# Substitutions in a minibinder against a CMP/dCMP-type deaminase domain-containing protein

The target is a CMP/dCMP-type deaminase domain-containing protein from leotiomyceta.

Target sequence: MASEAPPYPRFEPGDHDAFMELAIEEAKKSQPDPGKFAVGAVLVDADTGQVLSSGFYLEYPDDYLGDVGSTHAERSCFIKIAKAYGIPEDRIHKVLPPNTAVYTTLEPCSARPSGDTPCISRILGLRSVVKTVYVGIRTPGASPARDYGKEALEAGGVSVIYPSEHLKDRITEVSMAGGTKA

Starting binder sequence: MSIAEDFLEFIEVQLYPDIIMFQVIMKRALEGDEDFGDEDIEYMIKLLERIRKKIEKFLEKQRQ

All structures and binding effects described here are computed predictions, not experimental measurements.

## The binder's loop and the adjoining end of helix 1

Trial 1 makes the substitution D33S, and its predicted effect on binding is neutral relative to the template, meaning the best design so far (here the starting binder). Position 33 lies in the loop between the binder's two helices. Neither aspartate nor serine keeps a steady contact with the target, which probably explains why removing the charge matters so little. The template keeps D33.

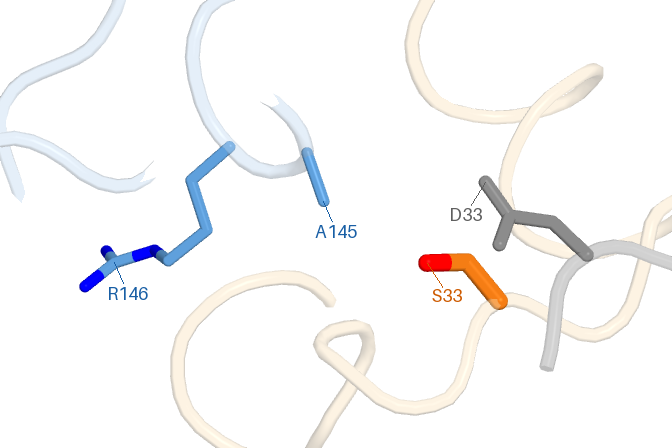
Binder substitution D33S with target A145 and R146, showing the old side chain in gray, the new one in orange and the target's residues in blue. Only one of the repeated predictions is pictured each time, with dashes for its possible hydrogen bonds; the discussion ignores those that don't recur across predictions.

Trial 2 introduces I25V, and the result is a large improvement in predicted binding. In helix 1, valine rests against target Y148 as isoleucine does, keeping the branched hydrophobic shape with one carbon fewer. Elsewhere, binder M21 gains contact with target S121, and binder R50 exchanges a hydrogen bond to the backbone of target D116 for packing against target P118. The smaller side chain may let the helices settle more favorably on the target. The I25V variant becomes the template.

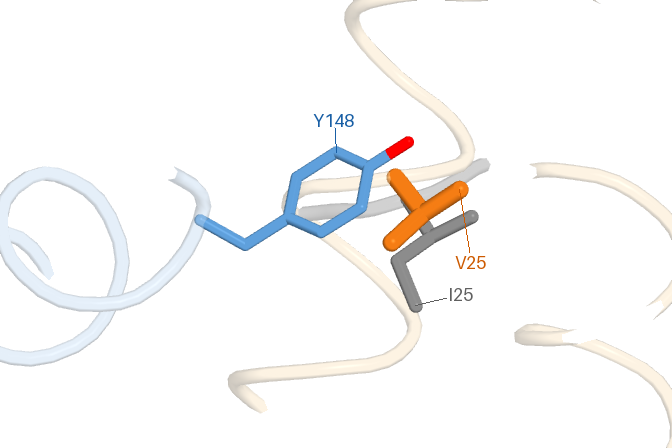
Binder substitution I25V beside target Y148.

## Charged and hydrophobic positions facing target G115–P118 and Y148

In trial 3, the R50E variant is predicted to be a far weaker binder than the template. R50, in binder helix 2, donates a hydrogen bond to the backbone of target G115 and lies along target D116, T117 and P118. Glutamate touches only G115, and the contacts of binder M21 with target S121 and binder K54 with target T117 also disappear. A shorter, acidic side chain cannot donate that hydrogen bond and probably sits poorly near the acidic target D116. R50 stays.

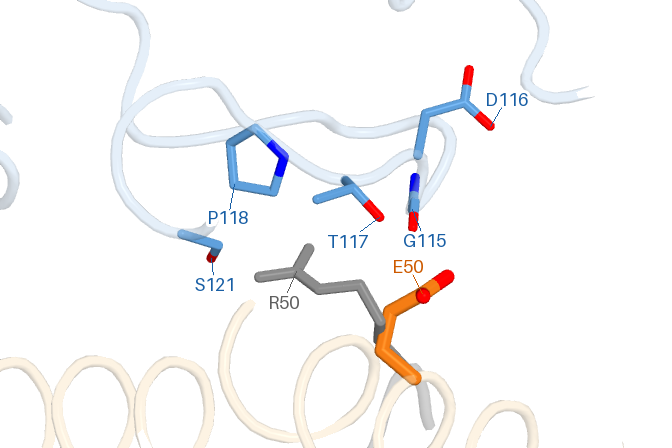
Binder substitution R50E with target G115, D116, T117, P118 and S121.

Following R28E/K54Q in trial 4, the binder is expected to hold the target much less tightly. Position 28 in helix 1 still leans on target Y148, but its salt bridge to target E151 gives way to a close approach of like charges. In helix 2, glutamine loses the hydrogen bond from K54 to target T117. A new hydrogen bond from binder R50 to target S121 does not compensate. Repulsion is a plausible cause, although the two substitutions are not tested separately, and neither is kept.

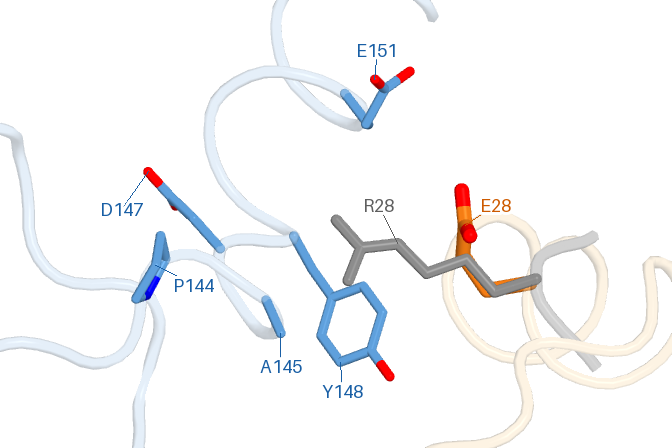
Binder substitution R28E with target residues including D147, Y148 and E151.

For D40R, in trial 5, the computed binding outlook is neutral. D40 in binder helix 2 forms a hydrogen bond with target Y148. Arginine also makes such a bond and adds packing against target Y148 and R146, while binder D35 comes into contact with R146 too. However, the new positive charge lies close to that of target R146, which may cancel the benefit. The template is unchanged.

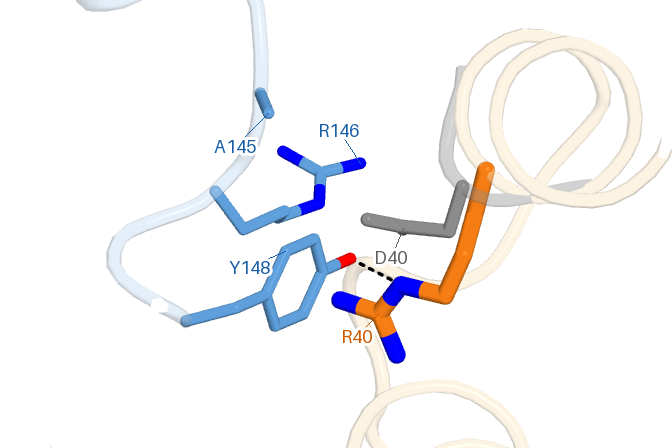
Binder substitution D40R with target A145, R146 and Y148.

Introducing V25F in trial 6 brings a steep decline in predicted binding. Phenylalanine still meets target Y148, but binder Y43 loses its own contact with that ring. The contacts that arrived with valine, binder M21 with target S121 and binder R50 with target P118, are also lost. New ones, from binder I20 to target A155 and from binder K46 to the backbone of target P113, do not make up the difference. Together with trial 2, this suggests that bulk at position 25 disturbs the fit of the wider interface. V25 is retained.

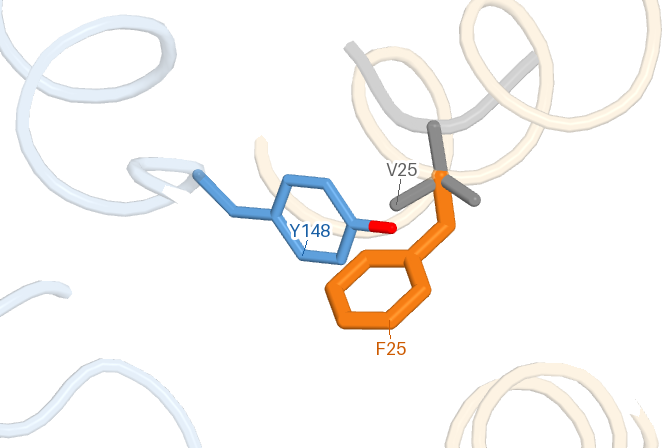
Binder substitution V25F beside target Y148.

## Positions along target G115–R127

In trial 7, the E12K variant is predicted to bind about as well as the template. This helix 1 position forms a hydrogen bond to target R127 through its backbone, which lysine can do as readily as glutamate. That probably explains why the charge reversal is tolerated. Binder V13 gains a contact with target G125, without a clear overall benefit, and E12 remains.

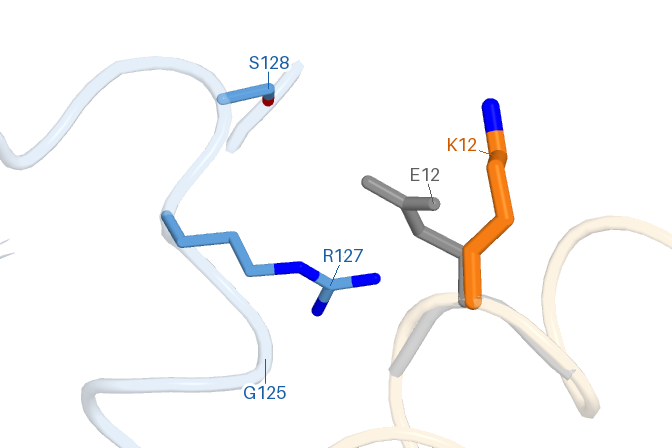
Binder substitution E12K with target G125, R127 and S128.

After P17L in trial 8, the modelled binding is far weaker. P17 sits within binder helix 1, against target S121 and L124. The leucine variant cannot be placed reliably on the target, so its contacts are unknown. Proline is compact and often bends a helix, and either property might help this one follow the target's surface. The substitution is dropped.

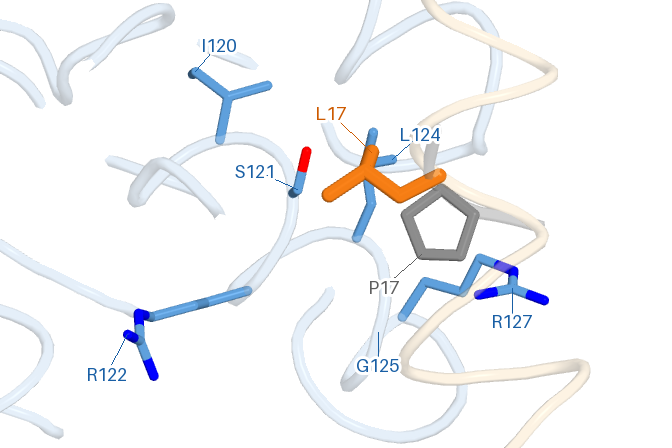
Binder substitution P17L, with the variant laid onto the template's pose, among target residues including S121, L124 and G125.

Trial 9 tests R50K, for which the predicted binding outlook is strongly negative. Lysine preserves the positive charge but only grazes target D116, losing arginine's hydrogen bond and its packing along the target loop. Binder D18 also loses its hydrogen bond to target S121, and binder M21 parts from target S110 and I120. Charge alone appears insufficient here, and the longer reach and flat guanidinium group of arginine probably matter. The template keeps R50.

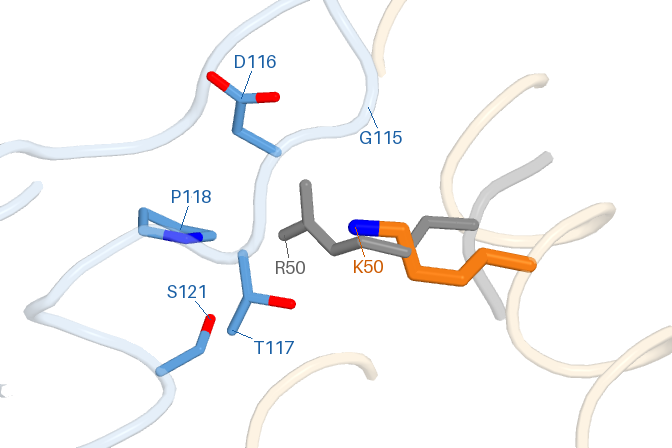
Binder substitution R50K with target G115 to P118 and S121.

Trial 10 introduces P17R/R50V and yields a large drop in computed binding. No dependable bound arrangement emerges for this variant. The pair removes both the proline that rests on target S121 and L124 and the arginine that spans target G115 to P118. Other substitutions at each position are unfavorable on their own, so either or both could be responsible. Neither is carried forward.

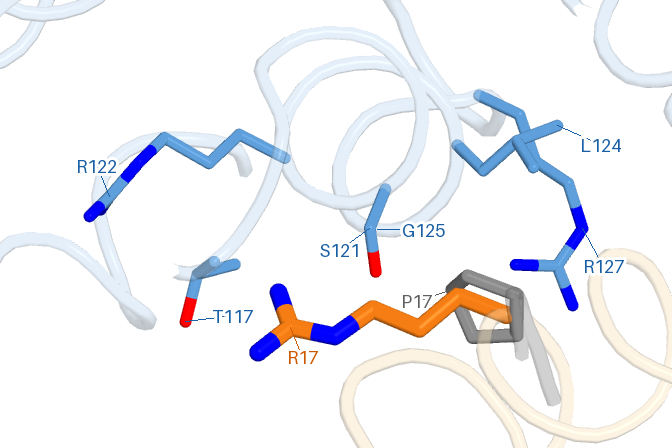
Binder substitution P17R with target residues including S121, R122, L124 and R127.

## The contact face of helix 1 and the binder's loop

In trial 11, the I20G/R28Y variant is predicted to be a weaker binder than the template. Glycine removes the hydrophobic side chain that binder I20 places against target L124 and A152, and it generally favors helices less. Tyrosine at binder position 28 maintains contact with target Y148 but cannot form the salt bridge to target E151. Either loss could explain the decline, and the template stays as it is.

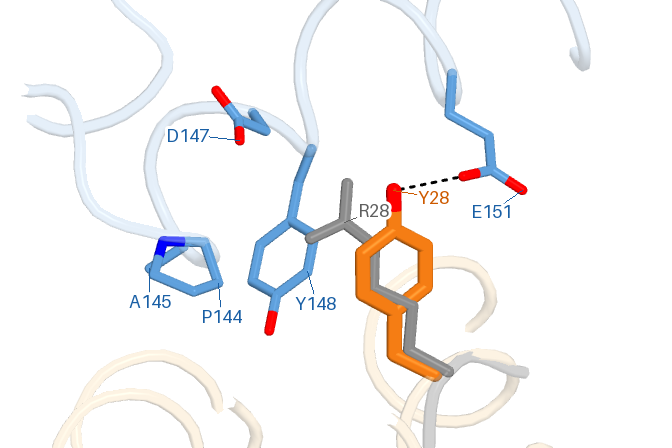
Binder substitution R28Y with target residues including A145, Y148 and E151.

With D6Q/I20D in trial 12, the binder is expected to bind much less tightly. Glutamine gives up the salt bridge between binder D6 and target R91. Aspartate at position 20 makes no lasting contact, consistent with a charged group being ill suited to the nonpolar target L124 and A152. Packing of binder E9 on target R91 and binder Y16 on target R127 is lost too, while binder M1 and V13 gain contacts with target R91 and G125, respectively. The decline cannot be assigned to one substitution, and both are discarded.

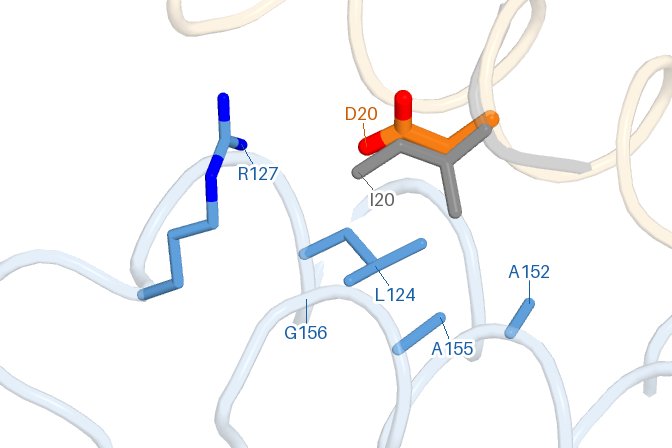
Binder substitution I20D with target L124, R127, A152, A155 and G156.

For Y16L/D35N, in trial 13, the predicted binding outlook is positive. In helix 1, leucine only brushes target R127, against which tyrosine packs. In the binder's loop, D35 has no steady contact in the template, whereas N35 rests against target A145 and forms a hydrogen bond through its backbone to target R146. Binder E9 gains packing with target K94, and binder I20 loses it with target L124. Better seating of the loop may outweigh the lost contacts, but neither substitution can be credited alone. Both enter the template, joining I25V.

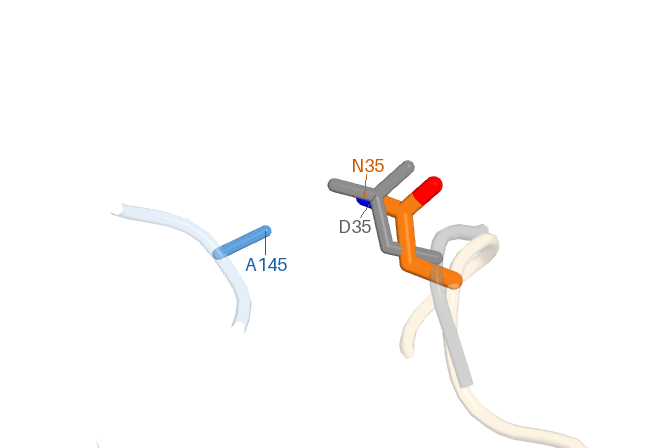
Binder substitution D35N beside target A145.

Introducing V13T in trial 14 produces no real shift in predicted binding. V13 in binder helix 1 touches target D90, while threonine touches target G125 instead. The two side chains are similar in size and branching, and the position seems to accept a hydroxyl in place of a methyl group. V13 is retained.

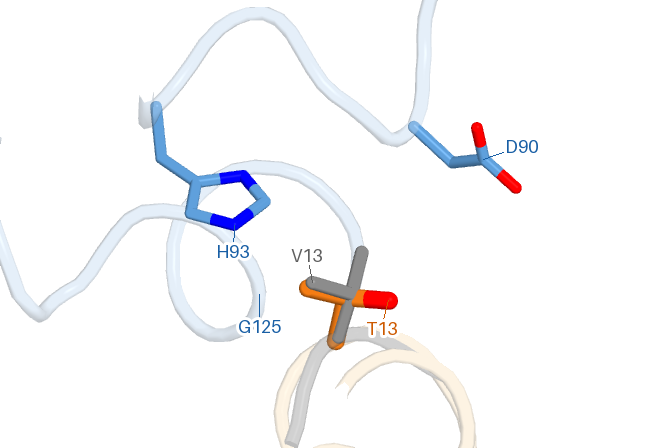
Binder substitution V13T with target D90, H93 and G125.

Compared with the template, the E12D variant of trial 15 is modelled as a roughly equal binder. In the current template, binder E12 makes a salt bridge to target R127 as well as its backbone hydrogen bond, and the shorter aspartate preserves both. Binder E9 loses packing against target R91 and K94 at no evident cost. The template keeps E12.

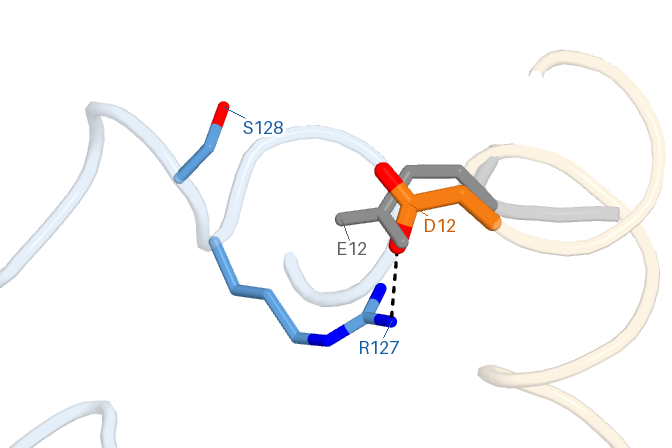
Binder substitution E12D with target R127 and S128.

## The region around target T117 and the binder's N-terminus

Following R50Q in trial 16, predicted binding is far weaker. Glutamine makes only marginal contact with target G115 and does not reproduce arginine's hydrogen bond or its packing along target D116 to P118. As with glutamate, binder M21 loses target S121 and binder K54 loses target T117. Acidic, basic and neutral replacements all fare poorly, which points to arginine's particular combination of length, shape and hydrogen bonding. R50 stays.

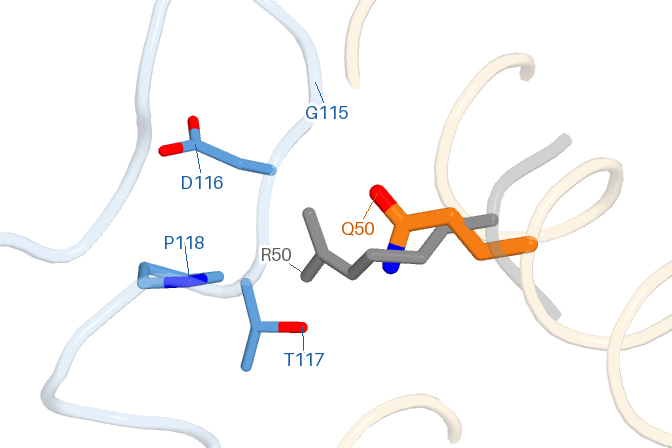
Binder substitution R50Q with target G115, D116, T117 and P118.

Trial 17 tests D18E/L47H, and the computed binding outlook is strongly negative. The contacts do not explain this result. Binder position 18 keeps its hydrogen bond to target S121, position 47 in helix 2 has no steady target contact before or after, and binder I20 even regains target L124. Histidine might disturb packing within the binder, or the longer glutamate might fit less well, but neither idea is tested separately. The pair is not adopted.

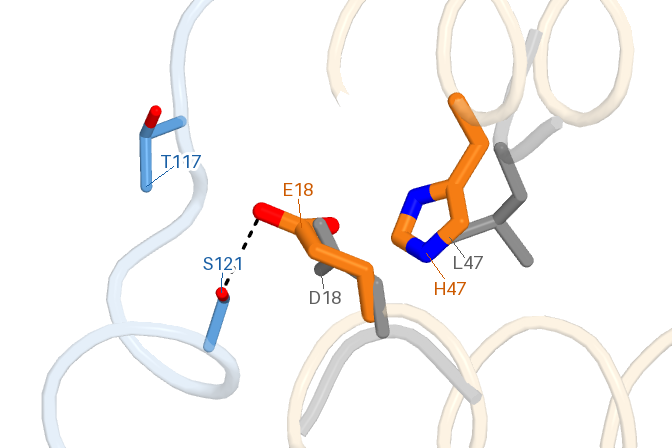
Binder substitutions D18E/L47H with target T117 and S121.

Trial 18 introduces I3M, with essentially no change in predicted binding. Near the start of binder helix 1, neither isoleucine nor methionine engages the target steadily, so exchanging one hydrophobic side chain for another probably leaves the interface undisturbed. The template keeps I3.

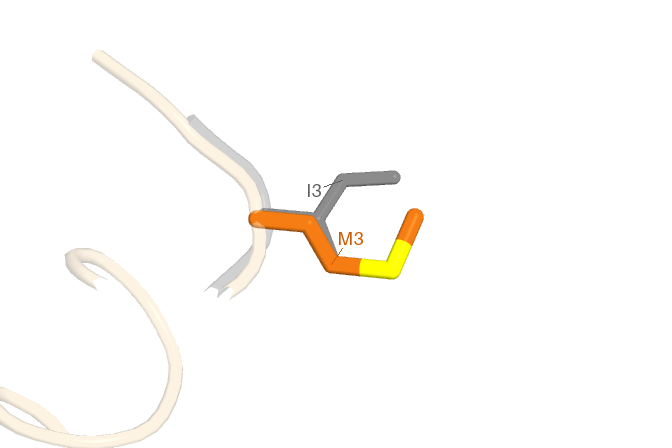
Binder substitution I3M, with no target residue near enough to be drawn.

## The interface as a whole

The best design overall carries Y16L/I25V/D35N. It is predicted to bind far better than the starting binder, and its interface is modelled with confidence.

Final binder sequence: MSIAEDFLEFIEVQLLPDIIMFQVVMKRALEGDENFGDEDIEYMIKLLERIRKKIEKFLEKQRQ

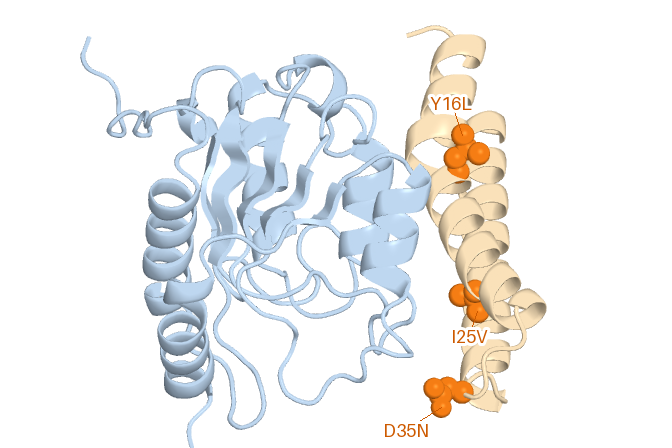
The final complex, with the target in pale blue, the binder in pale orange and the side chains that differ from the start as orange spheres.

The predictions favor a helix 1 that presents compact or flexible nonpolar side chains to the target. Binder P17 meets target S121 and L124, binder M21 meets target S110, I120 and S121, and binder I20, V24 and V25 cover the patch around target Y148 and A152. At position 25, valine is preferred to the larger isoleucine and phenylalanine. On helix 2, the clearest preference is for arginine at position 50, lying along target G115 to P118.

Polar contacts surround this core in the model. Binder E5, D6 and E9 pair with target R91 and K94, binder R28 pairs with target E151, and binder E39 and D40 pair with target R146. Binder D18, Y43 and K54 form hydrogen bonds to target S121, S110 and T117, respectively. Most of these positions are either untested or changed only in pairs, so their individual importance is uncertain. L16 and N35 are likewise favored only as a pair. Binder positions 3, 12, 13, 33 and 40 tolerate the substitutions tried.

The predictions argue most directly against replacing binder R50, even with lysine, replacing P17, or adding bulk at position 25. On the evidence of paired substitutions, they also disfavor glycine or aspartate at binder position 20, loss of the positive charge facing target E151, and the combination D18E/L47H.